# Nanobody replacements against a Sphaerobacter DinB-like protein

The target is a DinB-like domain-containing protein from Sphaerobacter.

Target sequence (possibly one domain of the protein): MPISTDERLAILQDIQREWLALTRAVRDLSDDDLEQGQLANGWTIKVTMGHVTAWERKLIDEIRHLERGEVFNWPHMDVFNPEQAALDASRPAAEIREDFWRTHNELIQLLETTPILSRELVASDTYTHYPDHTAQVMEWRKQIGRG

Starting nanobody, numbered sequentially along the chain: QVQLVESGGGLVQPGGSLRLSCAASGSISVILSAGWYRQAPGKQRELVAHITSSGSTEYADSVKGRFTISRDNAKNTVYLQMNSLKPEDTAVYYCNEFFFVDYYSDDIDSDTVLSWGQGTQVTVSS

Predicted structure:
């Protein structure tokens, strides 16, 4: 039932590869860029970063519940996403930026050891999720001539 | 780019001991986890020992009780103490290290998050 060490490392590699791409898209942006940069879907870059963090936090909480044999309940994404976006819109960019890297590192430390790791458990919150937002930010950078 | 350097291999008689070291060079060396692998001629590379960020360890059955993996986080160095060596332990030993990705780092790319060393030969021969 637990995956091998080599399989675990392969999953972690996929996660960190896509995470690096996302961080590179945003790390040189100023707080004003994060607050004002508006993506095609109408979200700011700040709110988009908070959205990524919120799904990682959800995954951390899910894993901890499942390890204890507990039911994990959370609202459907049609409720969760707009509620989280509203909360993050009121937060300073500096706080969002700090949570962005801190939550990810907490997730990676958990995934290093959790006995329940599988691709099915993590893919949609991590390595298949980050590229969508990387693409959104890169399109915004292209539109404003920043590259 | 992080480079890993293994050292401590050599020729040893059966029953002997060796201590392998794996040191990361470069400006970023925050190790999440590390492992020692070995590959004998004509065989697949196999996991020998693994150590996590919390210090939890895993060993191949063939080395359990004889080998000990350890880490020195201050030196970004991982060790493999090999005792009671047998001819079947003869192989090239490779280390790998998986690194934390720092938000602000330019020194790690997606291809080097998990890095491998070049290997060190261990030969156990009477």
């Amino acid at each position: 039932m637990p995956i091998s060490t080599d399989e675990r490392l392969a999953i972690l590699q996929d996660i960190q590869r896509e995470w690096l791409a996302l961080t590179r898209a945003v790390r040189d942006l100023s707080d004003d860029d994060l607050e004002q940069g508006q993506l095609a879907n109408g979200w700011t870059i700040k709110v988009t970063m908070g959205h990524v963090t919120a799904w990682e936090r959800k995954l951390i909480d899910e894993i901890r519940h499942l390890e204890r044999g507990e039911v994990f309940n959370w609202p459907h994404m049609d409720v969760f996403n707009p509620e989280q976006a509203a909360l993050d819109a009121s937060r300073p960019a500096a706080e969002i930026r700090e949570d962005f890297w801190r939550t990810h590192n907490e997730l990676i430390q958990l995934l290093e050891t959790t006995p329940i790791l599988s691709r099915e458990l993590v893919a949609s919150d991590t390595y298949t999720h980050y590229p969508d937002h990387t693409a959104q930010v890169m399109e915004w950078r292209k539109q404003i001539g920043r590259g | 780019q992080v480079q890993l350097v293994e050292s401590g291999g050599g020729l040893v008689q059966p029953g002997g001991s060796l201590r392998l070291s794996c040191a990361a060079s470069g400006s970023i060396s925050v190790i999440l986890s590390a492992g020692w692998y070995r590959q004998a001629p004509g065989k697949q590379r196999e996991l020998v020992a693994h150590i996590t960020s919390s210090g939890s360890t895993e060993y191949a059955d063939s080395v359990k009780g004889r080998f000990t993996i350890s880490r020195d986080n201050a030196k970004n160095t991982v060790y493999l103490q090999m005792n009671s060596l047998k001819p079947e332990d003869t192989a090239v030993y490779y280390c790998n290290e998986f690194f934390f990705v720092d938000y602000y780092s330019d020194d790690i790319d997606s291809d080097t998050v998990l890095s491998w060393g070049q290997g060190t030969q261990v030969t156990v021969s009477s």

All structures and binding outcomes described here come from computation rather than measurement.

## 1. S110→M

Here S110→M, in the binder's CDR3, sharply lowers predicted binding. The serine rests against target R17, whereas the methionine lies against target L20. Binder F98 gains contact with target I108, but binder V113 and L114 lose target Q16 and L9, respectively. The longer side chain may displace the loop. The starting design remains the parent, the best design so far.

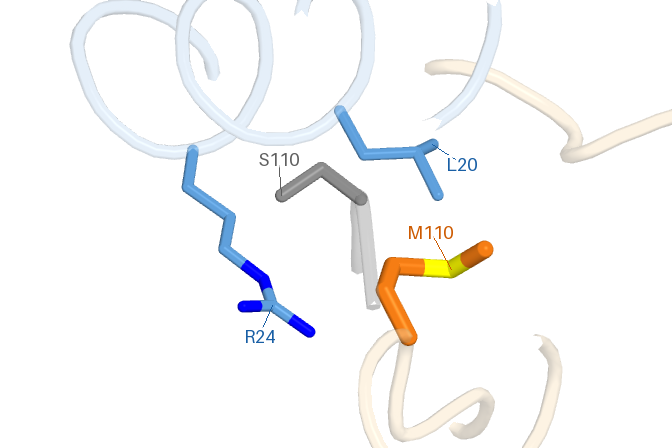
S110→M near target L20 and R24, with the old binder laid onto the new pose, the old side chain gray, the new one orange and target residues blue. These views use one predicted model apiece and draw its polar contacts as dashes; only those that persist from model to model count as bonds in the text.

## 2. S53→Y

The predicted effect of S53→Y, in CDR2, is strongly unfavorable. In the parent, the serine hydrogen-bonds to target E112 through both side chain and backbone. The mutant cannot be placed reliably on the target, so its contacts are unknown. Tyrosine also carries a hydroxyl, but probably holds it too far out to reproduce this close pairing. Serine stays.

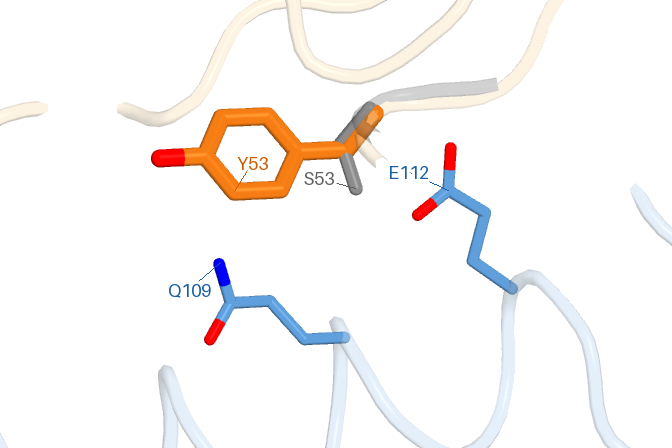
S53→Y near target Q109 and E112, with the mutant laid onto the parent's pose.

## 3. V113→R

With V113→R, in CDR3, the binder is expected to bind much less tightly. The valine sits against target Q16. Arginine keeps that contact, hydrogen-bonds to the Q16 backbone and reaches target L20. Meanwhile, binder V101 loses Q16 and binder F98 gains target I108. The added hydrogen bond apparently does not pay for fitting a long, charged side chain here, and valine is retained.

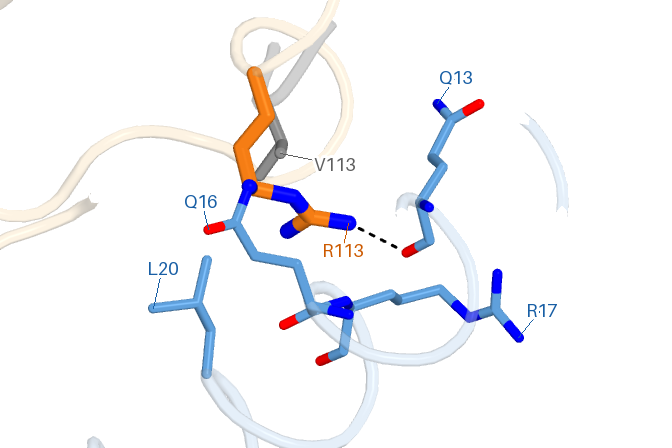
V113→R beside target Q13, Q16, R17 and L20.

## 4. F98→Y

The F98→Y mutant, altered in CDR3, is predicted to bind far worse than the parent. The phenylalanine lies against target L9, L12 and Q16, a largely nonpolar helical patch. No dependable bound structure emerges with tyrosine. Its hydroxyl may crowd the patch or be buried without a partner. The replacement is dropped.

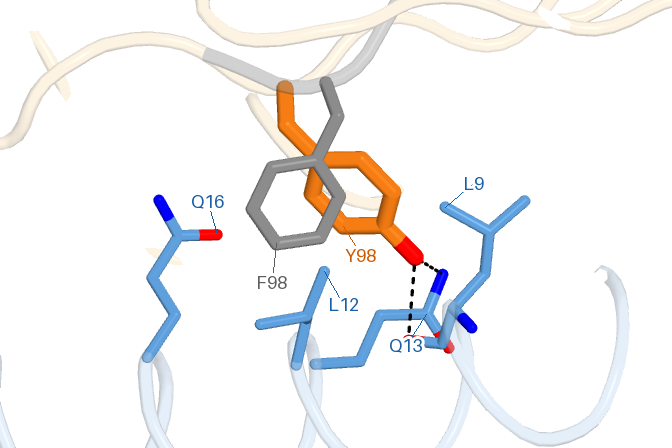
F98→Y with target L9, L12, Q13 and Q16.

## 5. I108→V

Here I108→V, in CDR3, lowers predicted binding. Both residues hydrogen-bond to target R24 through their backbone, so trimming the side chain leaves the direct interaction intact. Binder V101 loses contact with target Q16, but the contacts give no clear reason for the decline. The parent is unchanged.

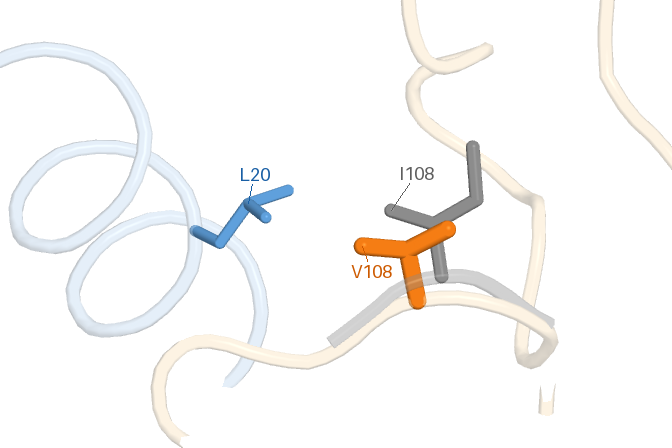
Binder I108→V near target L20.

## 6. Y103→R

The computed effect of Y103→R, in CDR3, is favorable. The tyrosine spreads across target T23, V26, R27, R97, F100 and W101. Arginine retains only the W101 packing and adds a hydrogen bond from its backbone to target R27, while binder L114 loses target L9.

Arginine can lie well against a tryptophan ring, and its flexibility may let the backbone settle beside R27. Broad contact is evidently not required at this position. This mutant becomes the parent.

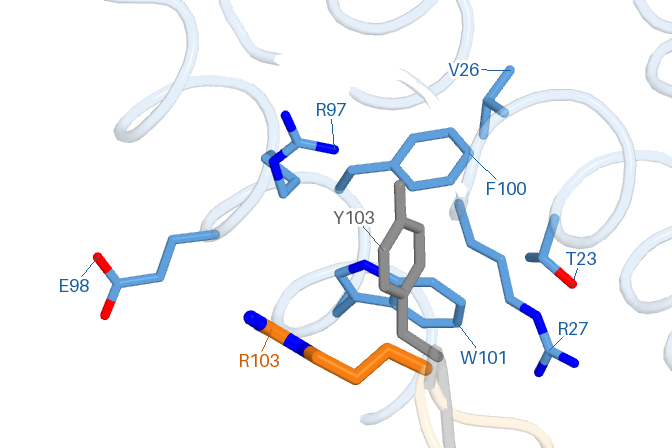
Y103→R among target T23, V26, R27, R97, F100 and W101.

## 7. L32→I

With L32→I, in CDR1, the binder is expected to bind far less tightly. The leucine nestles against target I108 and E112, whereas the mutant's position on the target is uncertain. The two side chains match in size and hydrophobicity, so shape is the likely issue, since isoleucine branches closer to the backbone. Leucine is kept.

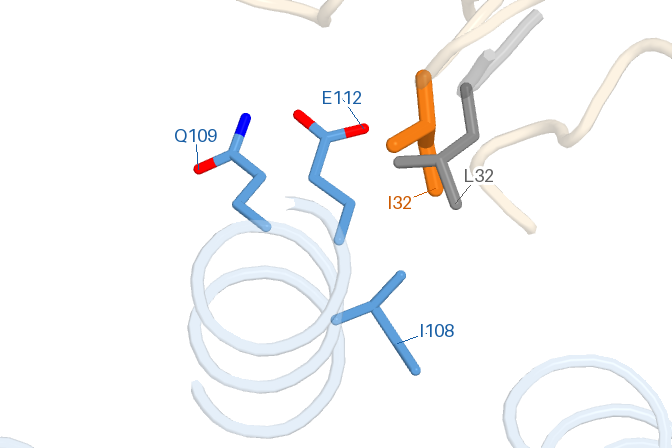
L32→I beside target I108, Q109 and E112.

## 8. V113→I

Compared with the parent, the V113→I mutant has much worse predicted binding. Isoleucine touches target Q16 just as valine does. However, binder V101 loses target Q16 and W19, and binder F100 loses target Q109. Both enlargements at position 113 separate V101 from Q16, which suggests that extra bulk here unsettles the neighboring part of CDR3. Valine stays.

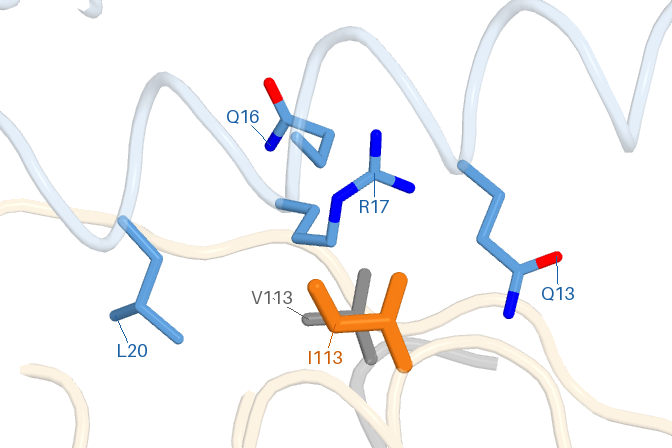
V113→I with target Q13, Q16, R17 and L20.

## 9. I108→M

Here I108→M lowers predicted binding. The isoleucine's backbone hydrogen bond to target R24 disappears, and methionine only grazes target L20. A side chain branched near the backbone may help hold the loop in position for that bond, although valine preserves the bond and still falls short in mutant 5. Methionine is not adopted.

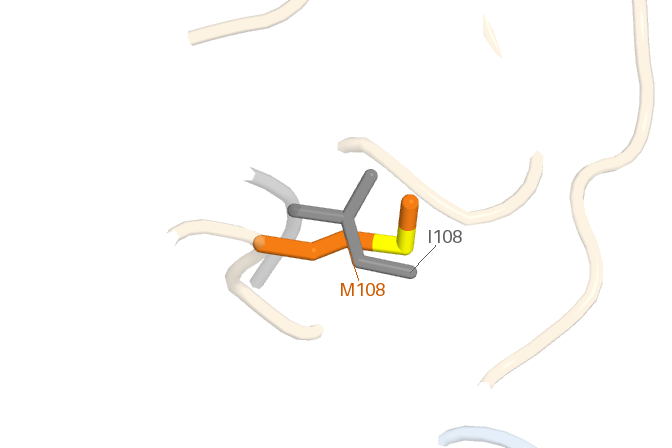
Binder I108→M, with no target residue close enough to be drawn.

## 10. F98→L

The predicted effect of F98→L on binding is favorable. In the current parent, the phenylalanine contacts target L12, Q13 and Q16, while leucine settles against target L9 and L12. Binder F99 gains a backbone hydrogen bond to Q16, binder F100 reaches target I108, and binder V113 reaches target R17. Binder T52 loses target T113.

Taken with the tyrosine result, this suggests that the patch prefers a compact nonpolar side chain, which leaves CDR3 room to approach the helices. The new parent carries both F98→L and Y103→R.

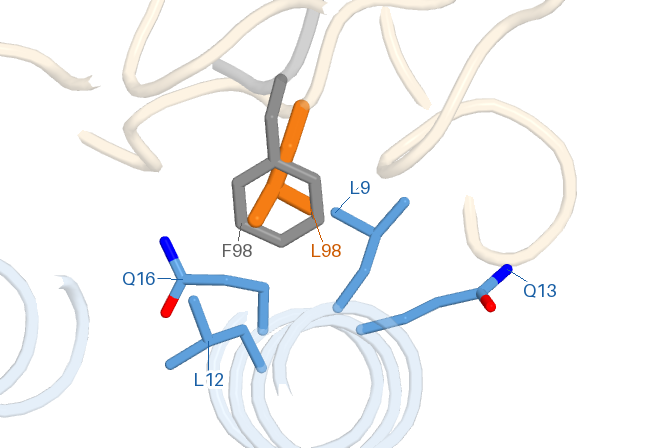
F98→L with target L9, L12, Q13 and Q16.

## 11. Y104→Q

With Y104→Q, in CDR3, the binder is expected to bind much less tightly. The tyrosine only brushes target R27, and glutamine makes no lasting contact. Binder S105 loses its backbone hydrogen bond to target R24, binder L98 gains target Q16, and binder R103 moves against the like-charged target R97. The ring may therefore matter mainly for shaping the loop. It is retained.

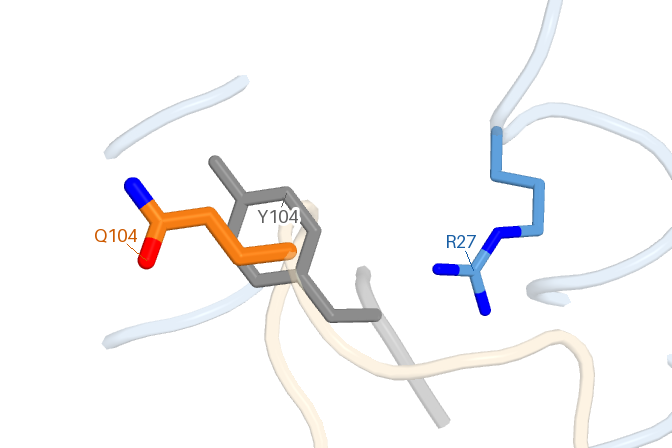
Y104→Q near target R27.

## 12. V101→F

The V101→F mutant, altered in CDR3, is predicted to bind far worse than the parent. Valine fits against target Q16, W19 and L20, but phenylalanine keeps only L20. Binder S53 and S105 lose their hydrogen bonds to target Q109 and R24, respectively, and binder F100 loses target I108. The ring seems too large for the valine's site. The parent stands.

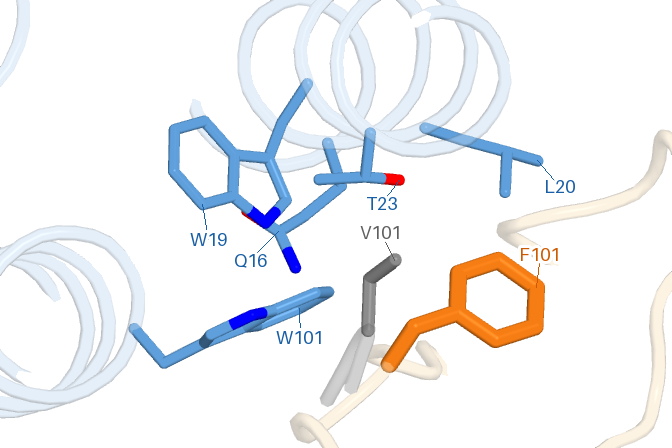
V101→F among target Q16, W19, L20, T23 and W101.

## 13. F99→L

Here F99→L, in CDR3, greatly lowers predicted binding. The phenylalanine's backbone hydrogen-bonds to target Q16, whereas leucine makes only marginal contact with it. The backbone bond to target R27 passes from binder R103 to S105, which gives up target R24. The ring plausibly supports the loop conformation that lines up these bonds, and it is kept.

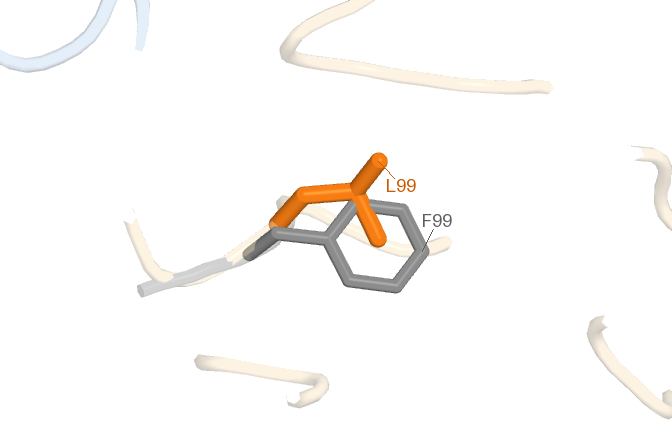
F99→L, with no target residue near enough to be shown.

## 14. E58→N

The computed effect of E58→N, in CDR2, is strongly unfavorable. Both side chains hydrogen-bond to target T5. Elsewhere, binder Y37 loses its hydrogen bond to target D6, and binder L98 and F100 lose target L9 and I108, respectively. Binder V101 reaches target W101, and binder R103 presses against the positive target R97. Holding T5 with a shorter, neutral residue may tilt the whole binder. Glutamate stays.

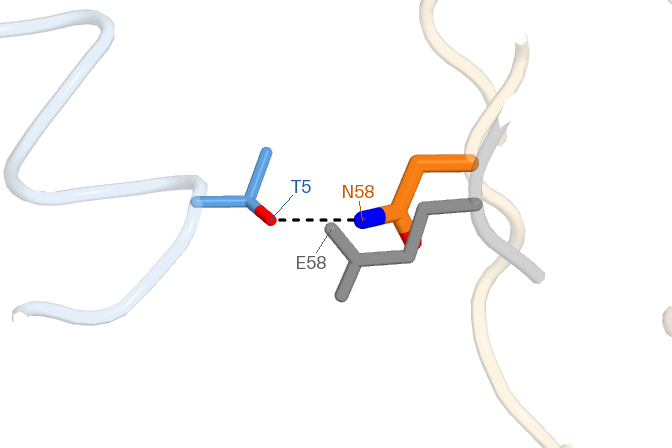
E58→N beside target T5.

## 15. I108→V

With I108→V, now made in the parent carrying L98 and R103, the binder is expected to bind about as tightly. The backbone hydrogen bond to target R24 persists, and no other contact changes. The same replacement is unfavorable in mutant 5, so its effect appears to depend on the surrounding loop. With no gain, isoleucine is retained.

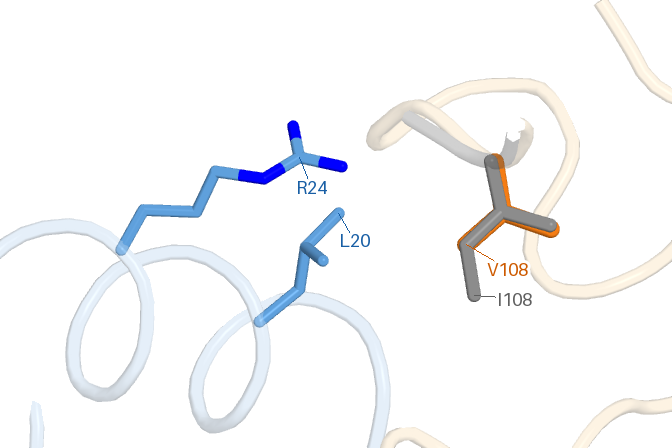
Binder I108→V near target L20 and R24.

## 16. S110→T

Against the parent, the S110→T mutant has far worse predicted binding. Threonine keeps the serine's contact with target R17, but binder V113 loses target L20. Binder S105 trades its backbone bond to target R24 for one to R27, and binder R103 loses its own bond to R27. As with methionine, added bulk seems to shift the loop, even when it is just a methyl group. Serine stays.

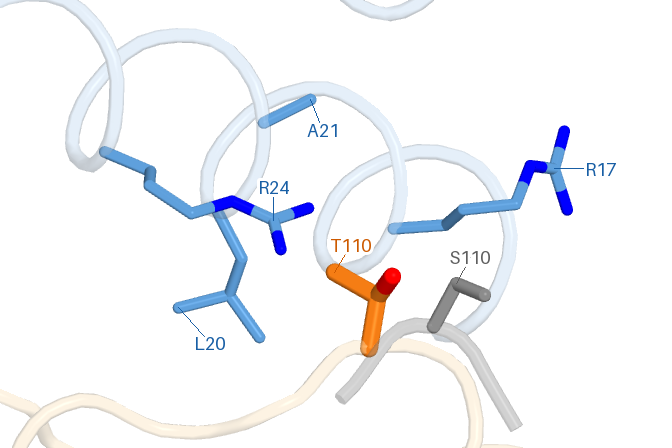
S110→T with target R17, L20, A21 and R24.

## 17. D102→M

Here D102→M, in CDR3, sharply lowers predicted binding. The aspartate lightly touches target R27 and W101, and methionine skims only W101. Binder R103 and S53 lose their hydrogen bonds to target R27 and Q109, respectively. Binder V101 moves from target Q16 toward W101, and binder T52 regains target T113. The negative charge may help position the loop beside the target's arginines. The replacement is discarded.

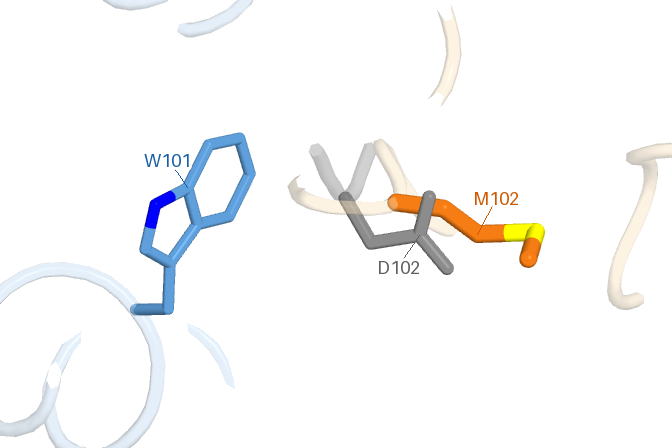
D102→M near target W101.

## 18. V101→M

The predicted effect of V101→M is strongly unfavorable. Methionine leaves the valine's site at target Q16, W19 and L20, lying instead against target W101 with a backbone hydrogen bond to target N105. Binder S33 gains contact with target E112, and binder N96 hydrogen-bonds to target Q13.

However, binder S53, L98 and S105 lose target Q109, L9 and R24, respectively, and binder R103 nears the like-charged target R97. As with phenylalanine, a larger residue apparently cannot occupy the valine's site. The parent is unchanged.

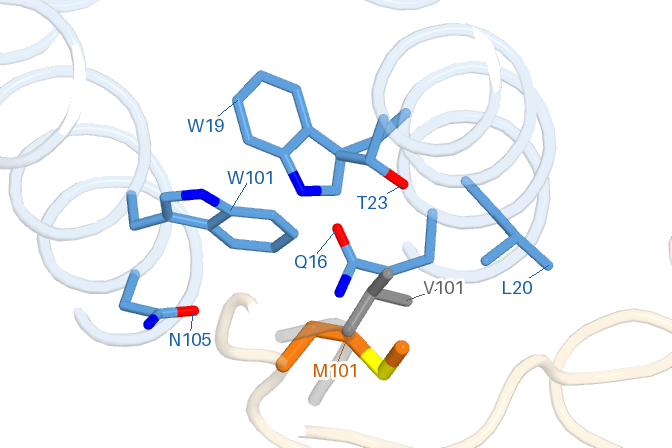
V101→M among target Q16, W19, L20, T23, W101 and N105.

## Final design and the target's preferences

The best design is mutant 10, which carries Y103→R and F98→L. It is predicted to bind far better than the starting nanobody, and its interface is modelled with confidence.

Final sequence: QVQLVESGGGLVQPGGSLRLSCAASGSISVILSAGWYRQAPGKQRELVAHITSSGSTEYADSVKGRFTISRDNAKNTVYLQMNSLKPEDTAVYYCNELFFVDRYSDDIDSDTVLSWGQGTQVTVSS

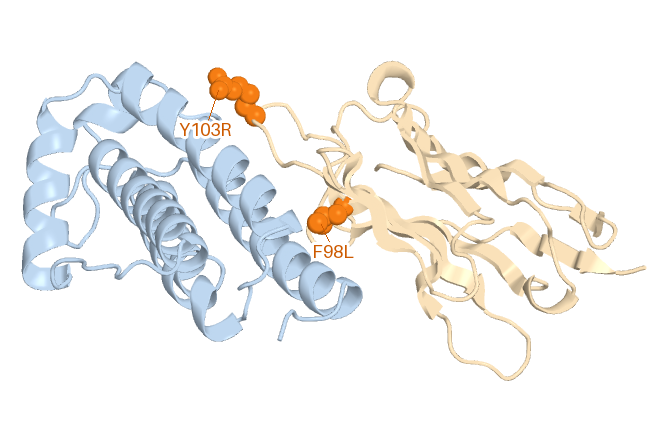
The final complex, with the target pale blue, the binder pale orange and the side chains that differ from the start as orange spheres.

The predictions favor compact side chains along the target helix running from L9 to L20. On the binder, this means leucine at 98, valine at 101 and 113, and serine at 110. Every enlargement tried at these positions is predicted to weaken binding substantially. Binder L114 and F100, neither of them varied, add nonpolar packing, the former at target L9 and Q13 and the latter at target N105, I108 and Q109.

Around target R24 and R27, the models favor a CDR3 that offers backbone hydrogen bonds from R103, S105 and I108, plus a salt bridge from D106. Arginine is preferred to tyrosine at 103, against target W101, and position 108 accepts valine in the final background. The aromatic F99 and Y104 and the acidic D102 are best kept despite their sparse side-chain contact.

Outside CDR3, the predictions favor binder L32 against target I108 and E112, the small, polar S53 bonded to target Q109 and E112, and E58 at target T5, with framework Y37 holding target D6. They disfavor added bulk or altered branching at close-fitting sites, and replacements that disturb the loop's backbone bonds or draw binder R103 toward target R97.